User: What is the target, and where does the binder sit?

Model: The target is PSF2 from Umbelopsis, a subunit of the GINS DNA replication complex. The site combines an exposed loop with neighboring helices.

User: Here is the target sequence: MALPQKIQRQFSPEEIQFIAGNEFISIIPNFTLDKMEFIQTSYGPFMPPLQAQVPLWLAVALKKNRKCSIVPPNWFTKDNLQALLQNEEDHDEFAKVPFHYMEIAHMLIEVAPDEIPDIEHIRKLLKDIRECRQRKTRDLLGKVDGTRLELHNMSRMELNEIRPLFSAAFNEMTKLQFLDNQDEVME
And the starting 65-residue minibinder: GGEEARRRAIARFAYESFKLLKKSLSGFSDDDMRDIVSAFKNRLILFLPDYKDLISAVFEQVMSE

The predicted pose of the binder on its target:
Amino acid sequence: MALPQKIQRQFSPEEIQFIAGNEFISIIPNFTLDKMEFIQTSYGPFMPPLQAQVPLWLAVALKKNRKCSIVPPNWFTKDNLQALLQNEEDHDEFAKVPFHYMEIAHMLIEVAPDEIPDIEHIRKLLKDIRECRQRKTRDLLGKVDGTRLELHNMSRMELNEIRPLFSAAFNEMTKLQFLDNQDEVME
Amino acid sequence: GGEEARRRAIARFAYESFKLLKKSLSGFSDDDMRDIVSAFKNRLILFLPDYKDLISAVFEQVMSE
Repeated sequence: MALPQKIQRQFSPEEIQFIAGNEFISIIPNFTLDKMEFIQTSYGPFMPPLQAQVPLWLAVALKKNRKCSIVPPNWFTKDNLQALLQNEEDHDEFAKVPFHYMEIAHMLIEVAPDEIPDIEHIRKLLKDIRECRQRKTRDLLGKVDGTRLELHNMSRMELNEIRPLFSAAFNEMTKLQFLDNQDEVME
Repeated sequence: GGEEARRRAIARFAYESFKLLKKSLSGFSDDDMRDIVSAFKNRLILFLPDYKDLISAVFEQVMSE
């Protein structure tokens, strides 16, 4: 199966970061290598100073071993996060965000703070975005009739946060919403 | 199938995966290679927590070869 068999259970912060670690990110390696090979995939080539695409978990491992610089995603900038915050404040519905955006942001801040311009401003923007979306979530939950929640554009971490309020039925609904979001991206 | 067959399949998958990754990292120092393969080991353990000791044993076997 594509996801862990226990998708219905609550996930710790570490487990959520694990799932987000499958997202691709750009690095600039400081080593030359034709490819890293895994049974079902490979990554590379690595030819400094050219960028290479790797999953986030591998980027973290390489950065911790001082084998690369991480190139933050385009959305992870002061200007783009400011625009995202403005969009959140201007509308009642959730703005579109990468599904794992908070998990990716937390991992980058933890592992590569030296590669994030204006990191303190970015921390504030992420906090403000999260708080704005939490207010929207509380308003939504105050109006819930039980079975038809508007979960469109909610991130994985946000879905995990409200999961305890709704039993096994919500876990199944979250699984279906996750699949629907992937289909919508293909449109 | 059964539990013993599942354990053998997991051990074989982990062994081949670590061995292939180790081979592809031949240009790295032994310490750096070990750290990268260990990062992959840790991801497998998160997917298969009931097999942590098995996966770890296979990892140590491959890294000692």

Model: Every structure and binding outcome here is computed, not measured. The binder's first helix lies along the target's Met36 to Ile39 loop, while its second crosses target Phe18, Trp57 and Asn65.

User: All mutations are in the binder. Does glutamate 16 to valine improve affinity?

Model: No, predicted affinity is steady. Glu16 only grazes target Ile39, while valine rests against it, apparently to little effect. The starting sequence remains the working design.

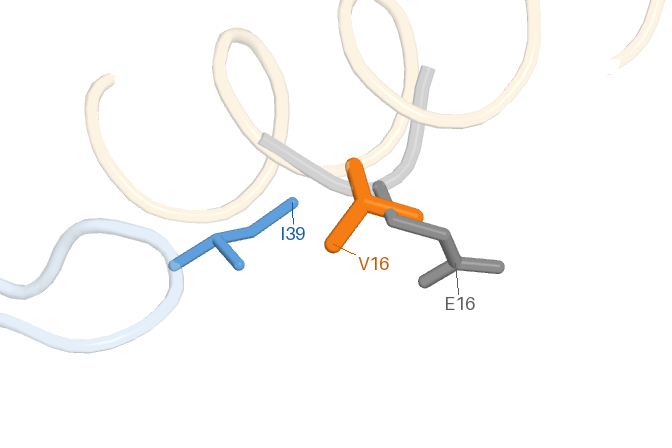
Glutamate 16 to valine beside target Ile39, with the old side chain gray, the new one orange and target residues blue. In every panel, a dashed line is a polar contact in that particular model; the text follows the consensus of the predictions, so the two can differ.

User: What would you expect leucine 21 to phenylalanine to do to binding?

Model: Probably strengthen it. In the first helix, Leu21 touches only target Phe38, whereas the ring also reaches Met36 and Trp57, plausibly filling a hydrophobic patch more fully. This becomes the working design.

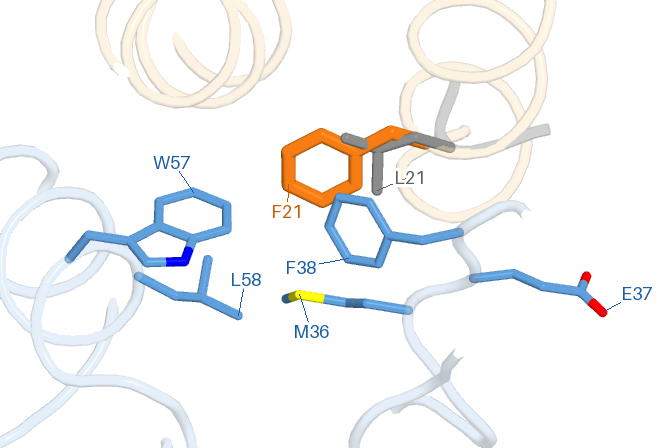
Leucine 21 to phenylalanine with target Met36, Phe38 and Trp57.

User: Does the phenylalanine 28 to tyrosine variant outperform the working design?

Model: No, it is predicted to underperform badly, and is dropped. Phe28, in the loop after the first helix, lies against target Phe31 and Lys67. The variant has no reliable placement, so I can only infer that this spot needs a close, nonpolar fit that the hydroxyl spoils.

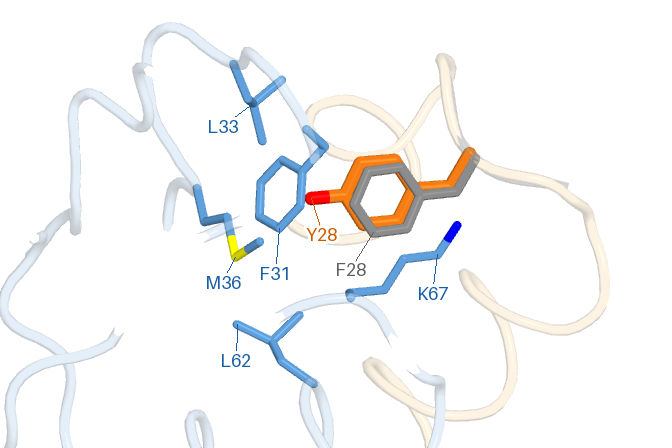
Phenylalanine 28 to tyrosine, overlaid on the earlier pose, near target Phe31 and Lys67.

User: Does phenylalanine 40 to leucine improve or worsen binding?

Model: Neither; it looks neutral in the model. Both side chains reach from the second helix to target Phe38 and Trp57, though binder Phe21 now loses Trp57. A smaller hydrophobe seems sufficient, but the working design keeps Phe40.

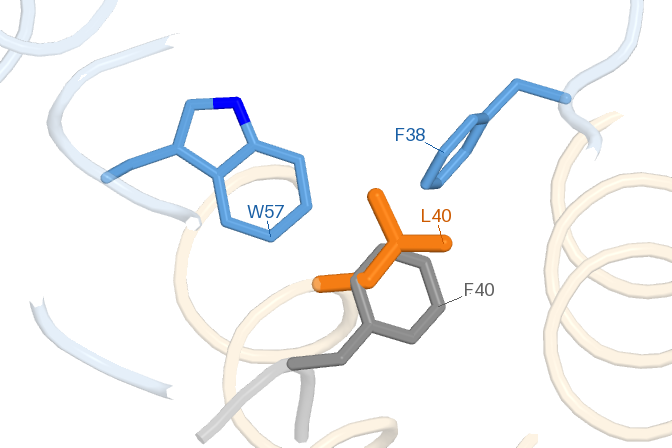
Phenylalanine 40 to leucine beside target Phe38 and Trp57.

User: What's the verdict on combining phenylalanine 21 to leucine, phenylalanine 28 to histidine, aspartate 32 to tyrosine and aspartate 35 to alanine?

Model: Unfavorable: much weaker predicted binding, with no dependable pose. The mutations remove both phenyl rings, Asp32's salt bridge to target Lys67 and Asp35's faint touch on target Asn65. The blame can't be divided, and none is kept.

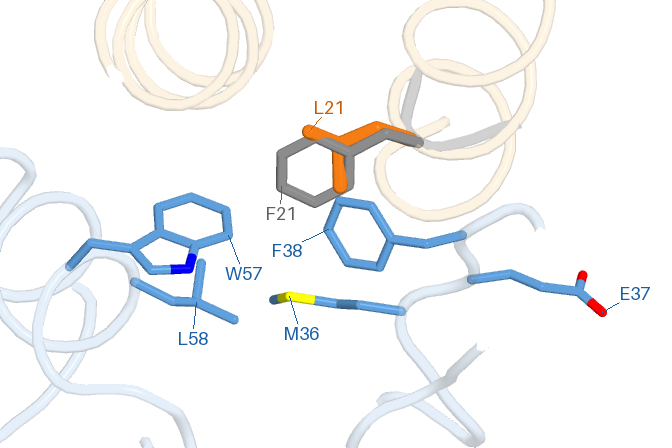
Phenylalanine 21 to leucine, overlaid on the earlier pose, near target Met36, Phe38 and Trp57.

User: Does isoleucine 36 to glutamate improve affinity?

Model: No, predicted affinity drops sharply, and the model cannot place the binder with confidence. Ile36, in the second helix, rests on target Asn65. A carboxylate there may be too costly to shield from water, so isoleucine stays.

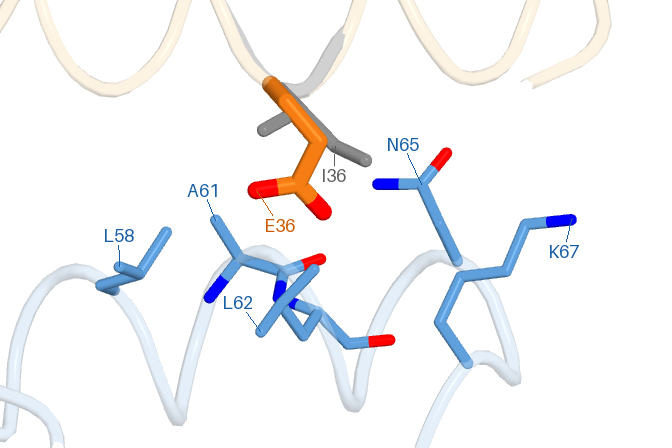
Isoleucine 36 to glutamate, overlaid on the earlier pose, near target Leu62 and Asn65.

User: What should phenylalanine 28 to valine do to binding?

Model: Probably weaken it greatly; again no trustworthy pose emerges. Valine is nonpolar but presumably too short to replace the ring against target Phe31 and Lys67. Phe28 stays.

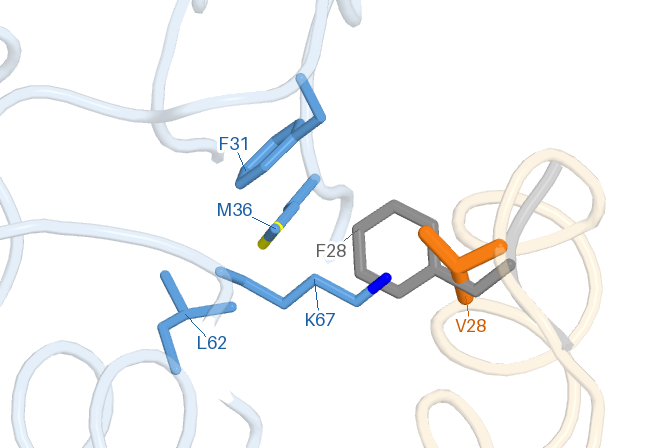
Phenylalanine 28 to valine, overlaid on the earlier pose, near target Phe31 and Lys67.

User: Does the arginine 43 to isoleucine variant beat the working design?

Model: No, it falls far behind in the predictions. From the second helix, Arg43 hydrogen-bonds to target Asn22 and the Phe18 backbone while lying along Phe18, Gly21 and Trp57. Isoleucine touches Ala20 and Trp57, but its side chain cannot hydrogen-bond. The binder shifts and loses several contacts with the target loop, suggesting that a polar anchor helps position it. Arg43 stays.

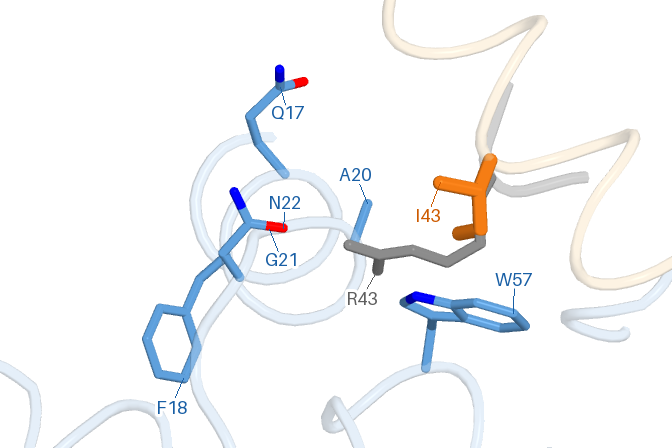
Arginine 43 to isoleucine with target Phe18, Ala20, Asn22 and Trp57.

User: Is phenylalanine 13 to alanine better or worse for binding?

Model: Worse, by prediction, so it is discarded. Phe13, in the first helix, covers target Ile39, while alanine makes no lasting contact. The binder moves and its Ser24 loses a hydrogen bond to the target's Glu37 backbone, so the ring may steady this helix.

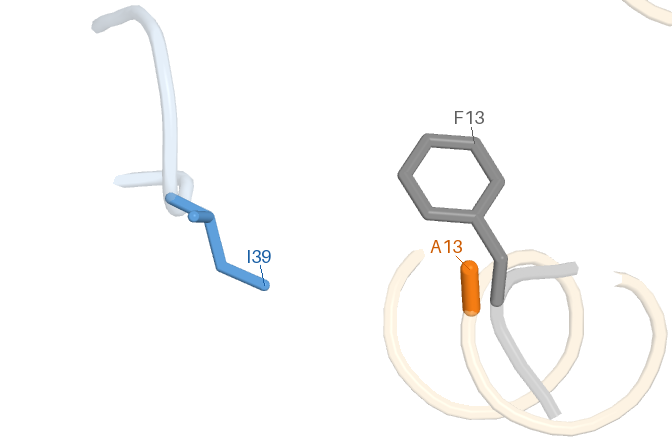
Phenylalanine 13 to alanine beside target Ile39.

User: What's the verdict on phenylalanine 13 to tyrosine, glutamate 16 to valine, serine 17 to asparagine and phenylalanine 40 to leucine together?

Model: Favorable: stronger predicted binding, and all four enter the working design. Tyr13 and Val16 maintain contact with target Ile39, and Leu40 with target Phe38 and Trp57. Where Ser17 only brushes Ile39, Asn17 sits against it and hydrogen-bonds to its backbone. An amide suits exposed backbone, making this a plausible contributor, but the round doesn't isolate it.

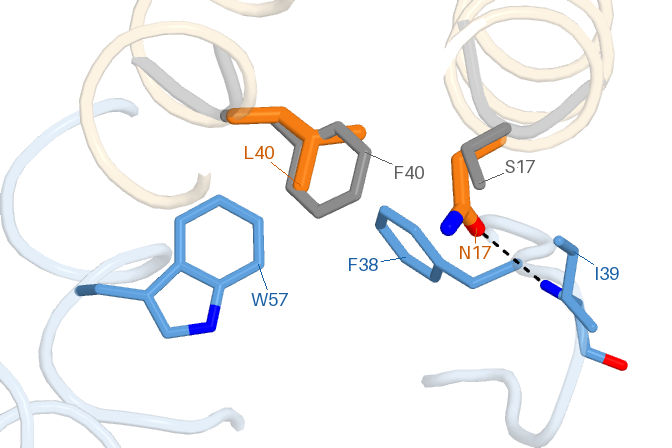
Serine 17 to asparagine and phenylalanine 40 to leucine with target Phe38, Ile39 and Trp57.

User: Does arginine 43 to glutamine, with phenylalanine 59 to tyrosine, improve affinity?

Model: No, predicted affinity drops, and neither is kept. Gln43 preserves the hydrogen bond to the target's Phe18 backbone but loses Gly21 and Asn22. Position 59, in the third helix, has no stable target contact either way. Binder Tyr13 and Val16 also leave target Ile39, and Asn17 loses its bond there. Either mutation could be responsible.

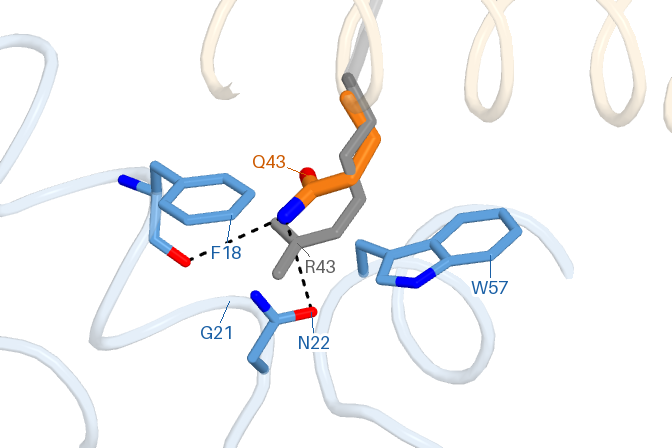
Arginine 43 to glutamine with target Phe18, Gly21, Asn22 and Trp57.

User: What would you expect from phenylalanine 21 to leucine with arginine 43 to glutamine?

Model: Probably no real change in binding. Leu21 keeps target Met36 and Phe38 but gives up Leu58 and a backbone hydrogen bond with Glu37. Gln43 again holds the target's Phe18 backbone without Asn22, which may be anchor enough. The contacts don't explain why losing the once helpful ring is tolerated here. The working design is unchanged.

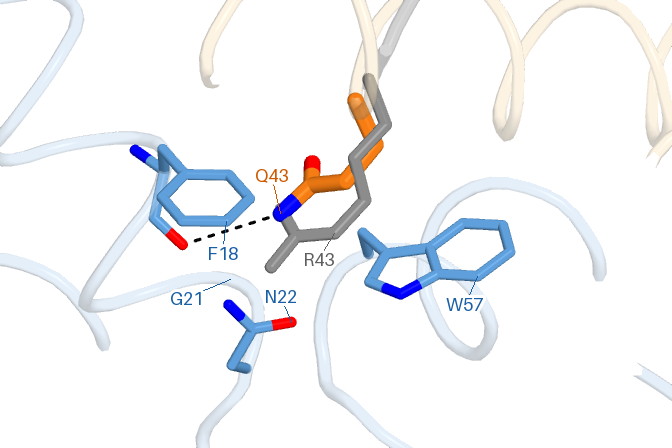
Arginine 43 to glutamine beside target Phe18, Asn22 and Trp57.

User: Does a variant with valine 16 to serine and leucine 40 to glutamate outperform the working design?

Model: No, it is predicted to underperform and is set aside. Ser16 lets go of target Ile39, and Glu40 keeps target Trp57 but loses Phe38. The pose shifts, and binder Asn17 and Leu20 also lose Ile39. Both mutations put polar groups at hydrophobic contacts, so either may hurt.

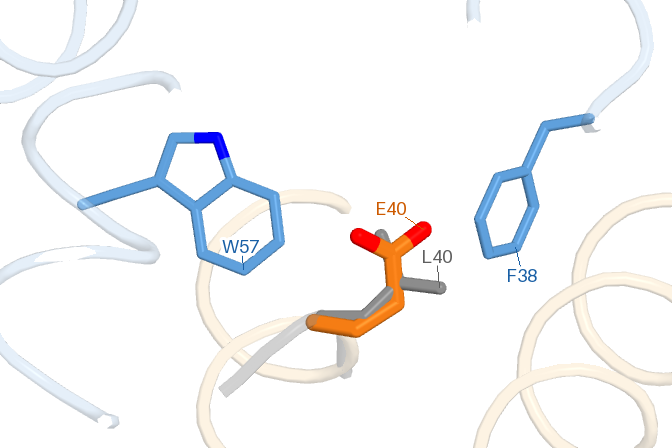
Leucine 40 to glutamate beside target Phe38 and Trp57.

User: Do phenylalanine 47 to asparagine and glutamine 61 to glutamate together improve or worsen binding?

Model: They improve it in the model, and both join the working design. Asn47, in the second helix, touches target Phe18 as Phe47 does. Position 61, in the third, makes no persistent contact before or after. The contacts don't account for the gain.

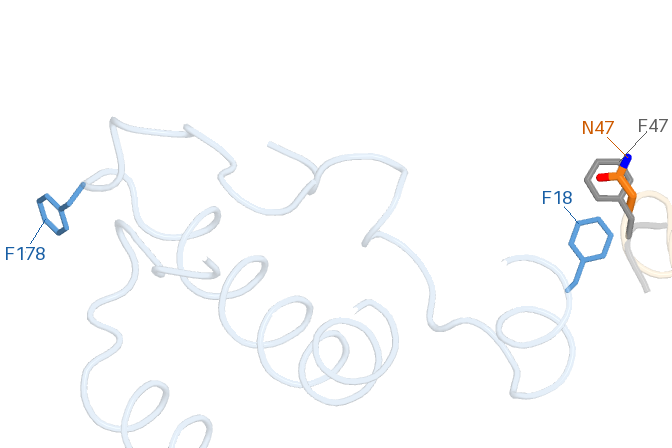
Phenylalanine 47 to asparagine near target Phe18 and Phe178.

User: What's the verdict on phenylalanine 28 to tryptophan with isoleucine 36 to glycine?

Model: Unfavorable: far weaker computed binding, so both are dropped. Trp28 keeps target Phe31 and Lys67 and adds Leu62. Gly36 loses isoleucine's hold on target Leu62 and hardly reaches Asn65, while binder Phe21 loses target Leu58 and its backbone bond with Glu37. The larger ring may crowd the site, or glycine may leave a cavity and loosen the helix.

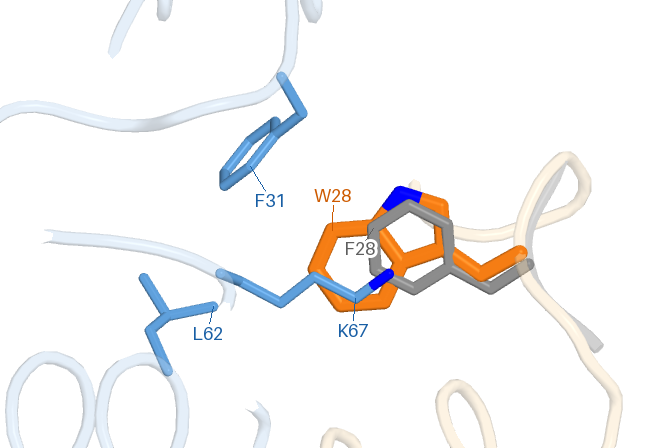
Phenylalanine 28 to tryptophan, with the old binder overlaid on the new pose, near target Phe31, Leu62 and Lys67.

User: Does serine 24 to leucine, with arginine 43 to tryptophan, raise affinity?

Model: No, predicted affinity falls steeply, and neither is kept. Leu24 still touches target Met36 but lacks serine's hydrogen bond to the Glu37 backbone. Trp43 meets target Ala20 and Trp57 without arginine's hydrogen bonds. The binder shifts, losing contacts with target Ile39. Added bulk seems a poor substitute for polar anchors, though the two effects can't be separated.

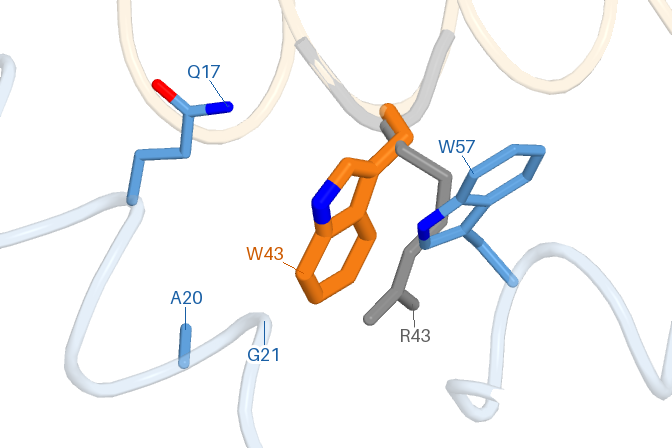
Arginine 43 to tryptophan, with the old binder overlaid on the new pose, near target Ala20, Gly21 and Trp57.

User: What would you expect leucine 20 to isoleucine to do?

Model: Probably weaken binding, so Leu20 stays. From the first helix, leucine spans target Glu37, Phe38 and Ile39, while isoleucine touches only Phe38. Binder Asn17, Phe21 and Ser24 all lose their hydrogen bonds to that loop's backbone. Branching closer to the helix may keep the loop from seating properly.

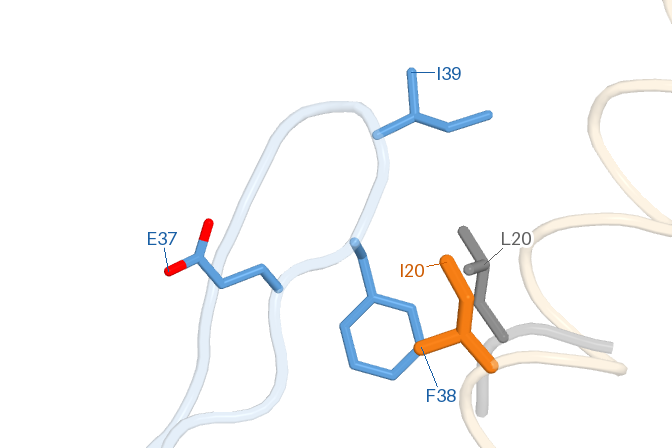
Leucine 20 to isoleucine with target Glu37, Phe38 and Ile39.

User: Which design comes out best overall?

Model: The working design, carrying Tyr13, Val16, Asn17, Phe21, Leu40, Asn47 and Glu61. It is predicted to bind far better than the start, with a confidently modelled interface.

Its sequence is: GGEEARRRAIARYAYVNFKLFKKSLSGFSDDDMRDIVSALKNRLILNLPDYKDLISAVFEEVMSE

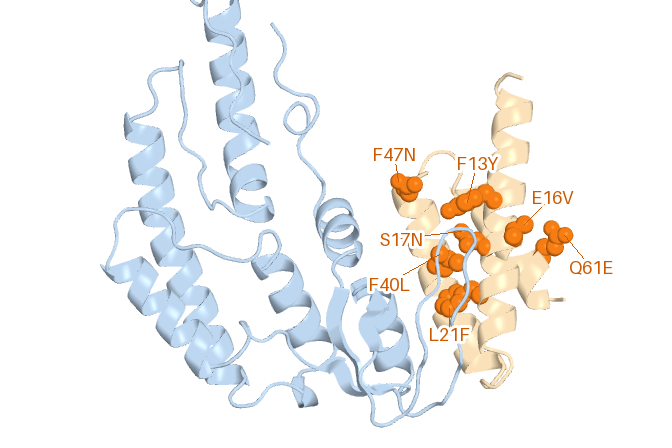
The final complex, with the target pale blue, the binder pale orange and side chains that differ from the start as orange spheres.

User: What does this target want from a binder?

Model: Along the target's Met36 to Ile39 loop, the predictions favor hydrophobic packing interleaved with hydrogen bonds to the backbone. On the binder, that means an aromatic at 13, leucine at 20, phenylalanine at 21 (leucine passes in one combination), and polar Asn17 and Ser24.

Further along, they favor Phe28 against target Phe31 and Lys67, with Asp32 retained as Lys67's salt-bridge partner. The second helix does best with isoleucine at 36, leucine or phenylalanine at 40, and a long hydrogen-bond donor at 43 reaching the target's Phe18 backbone, most dependably arginine. Position 47 needs no ring.

They disfavor replacing Phe28, shrinking position 13, isoleucine at 20, a hydrophobe at 43, and glutamate at 36 or, less certainly, at 40.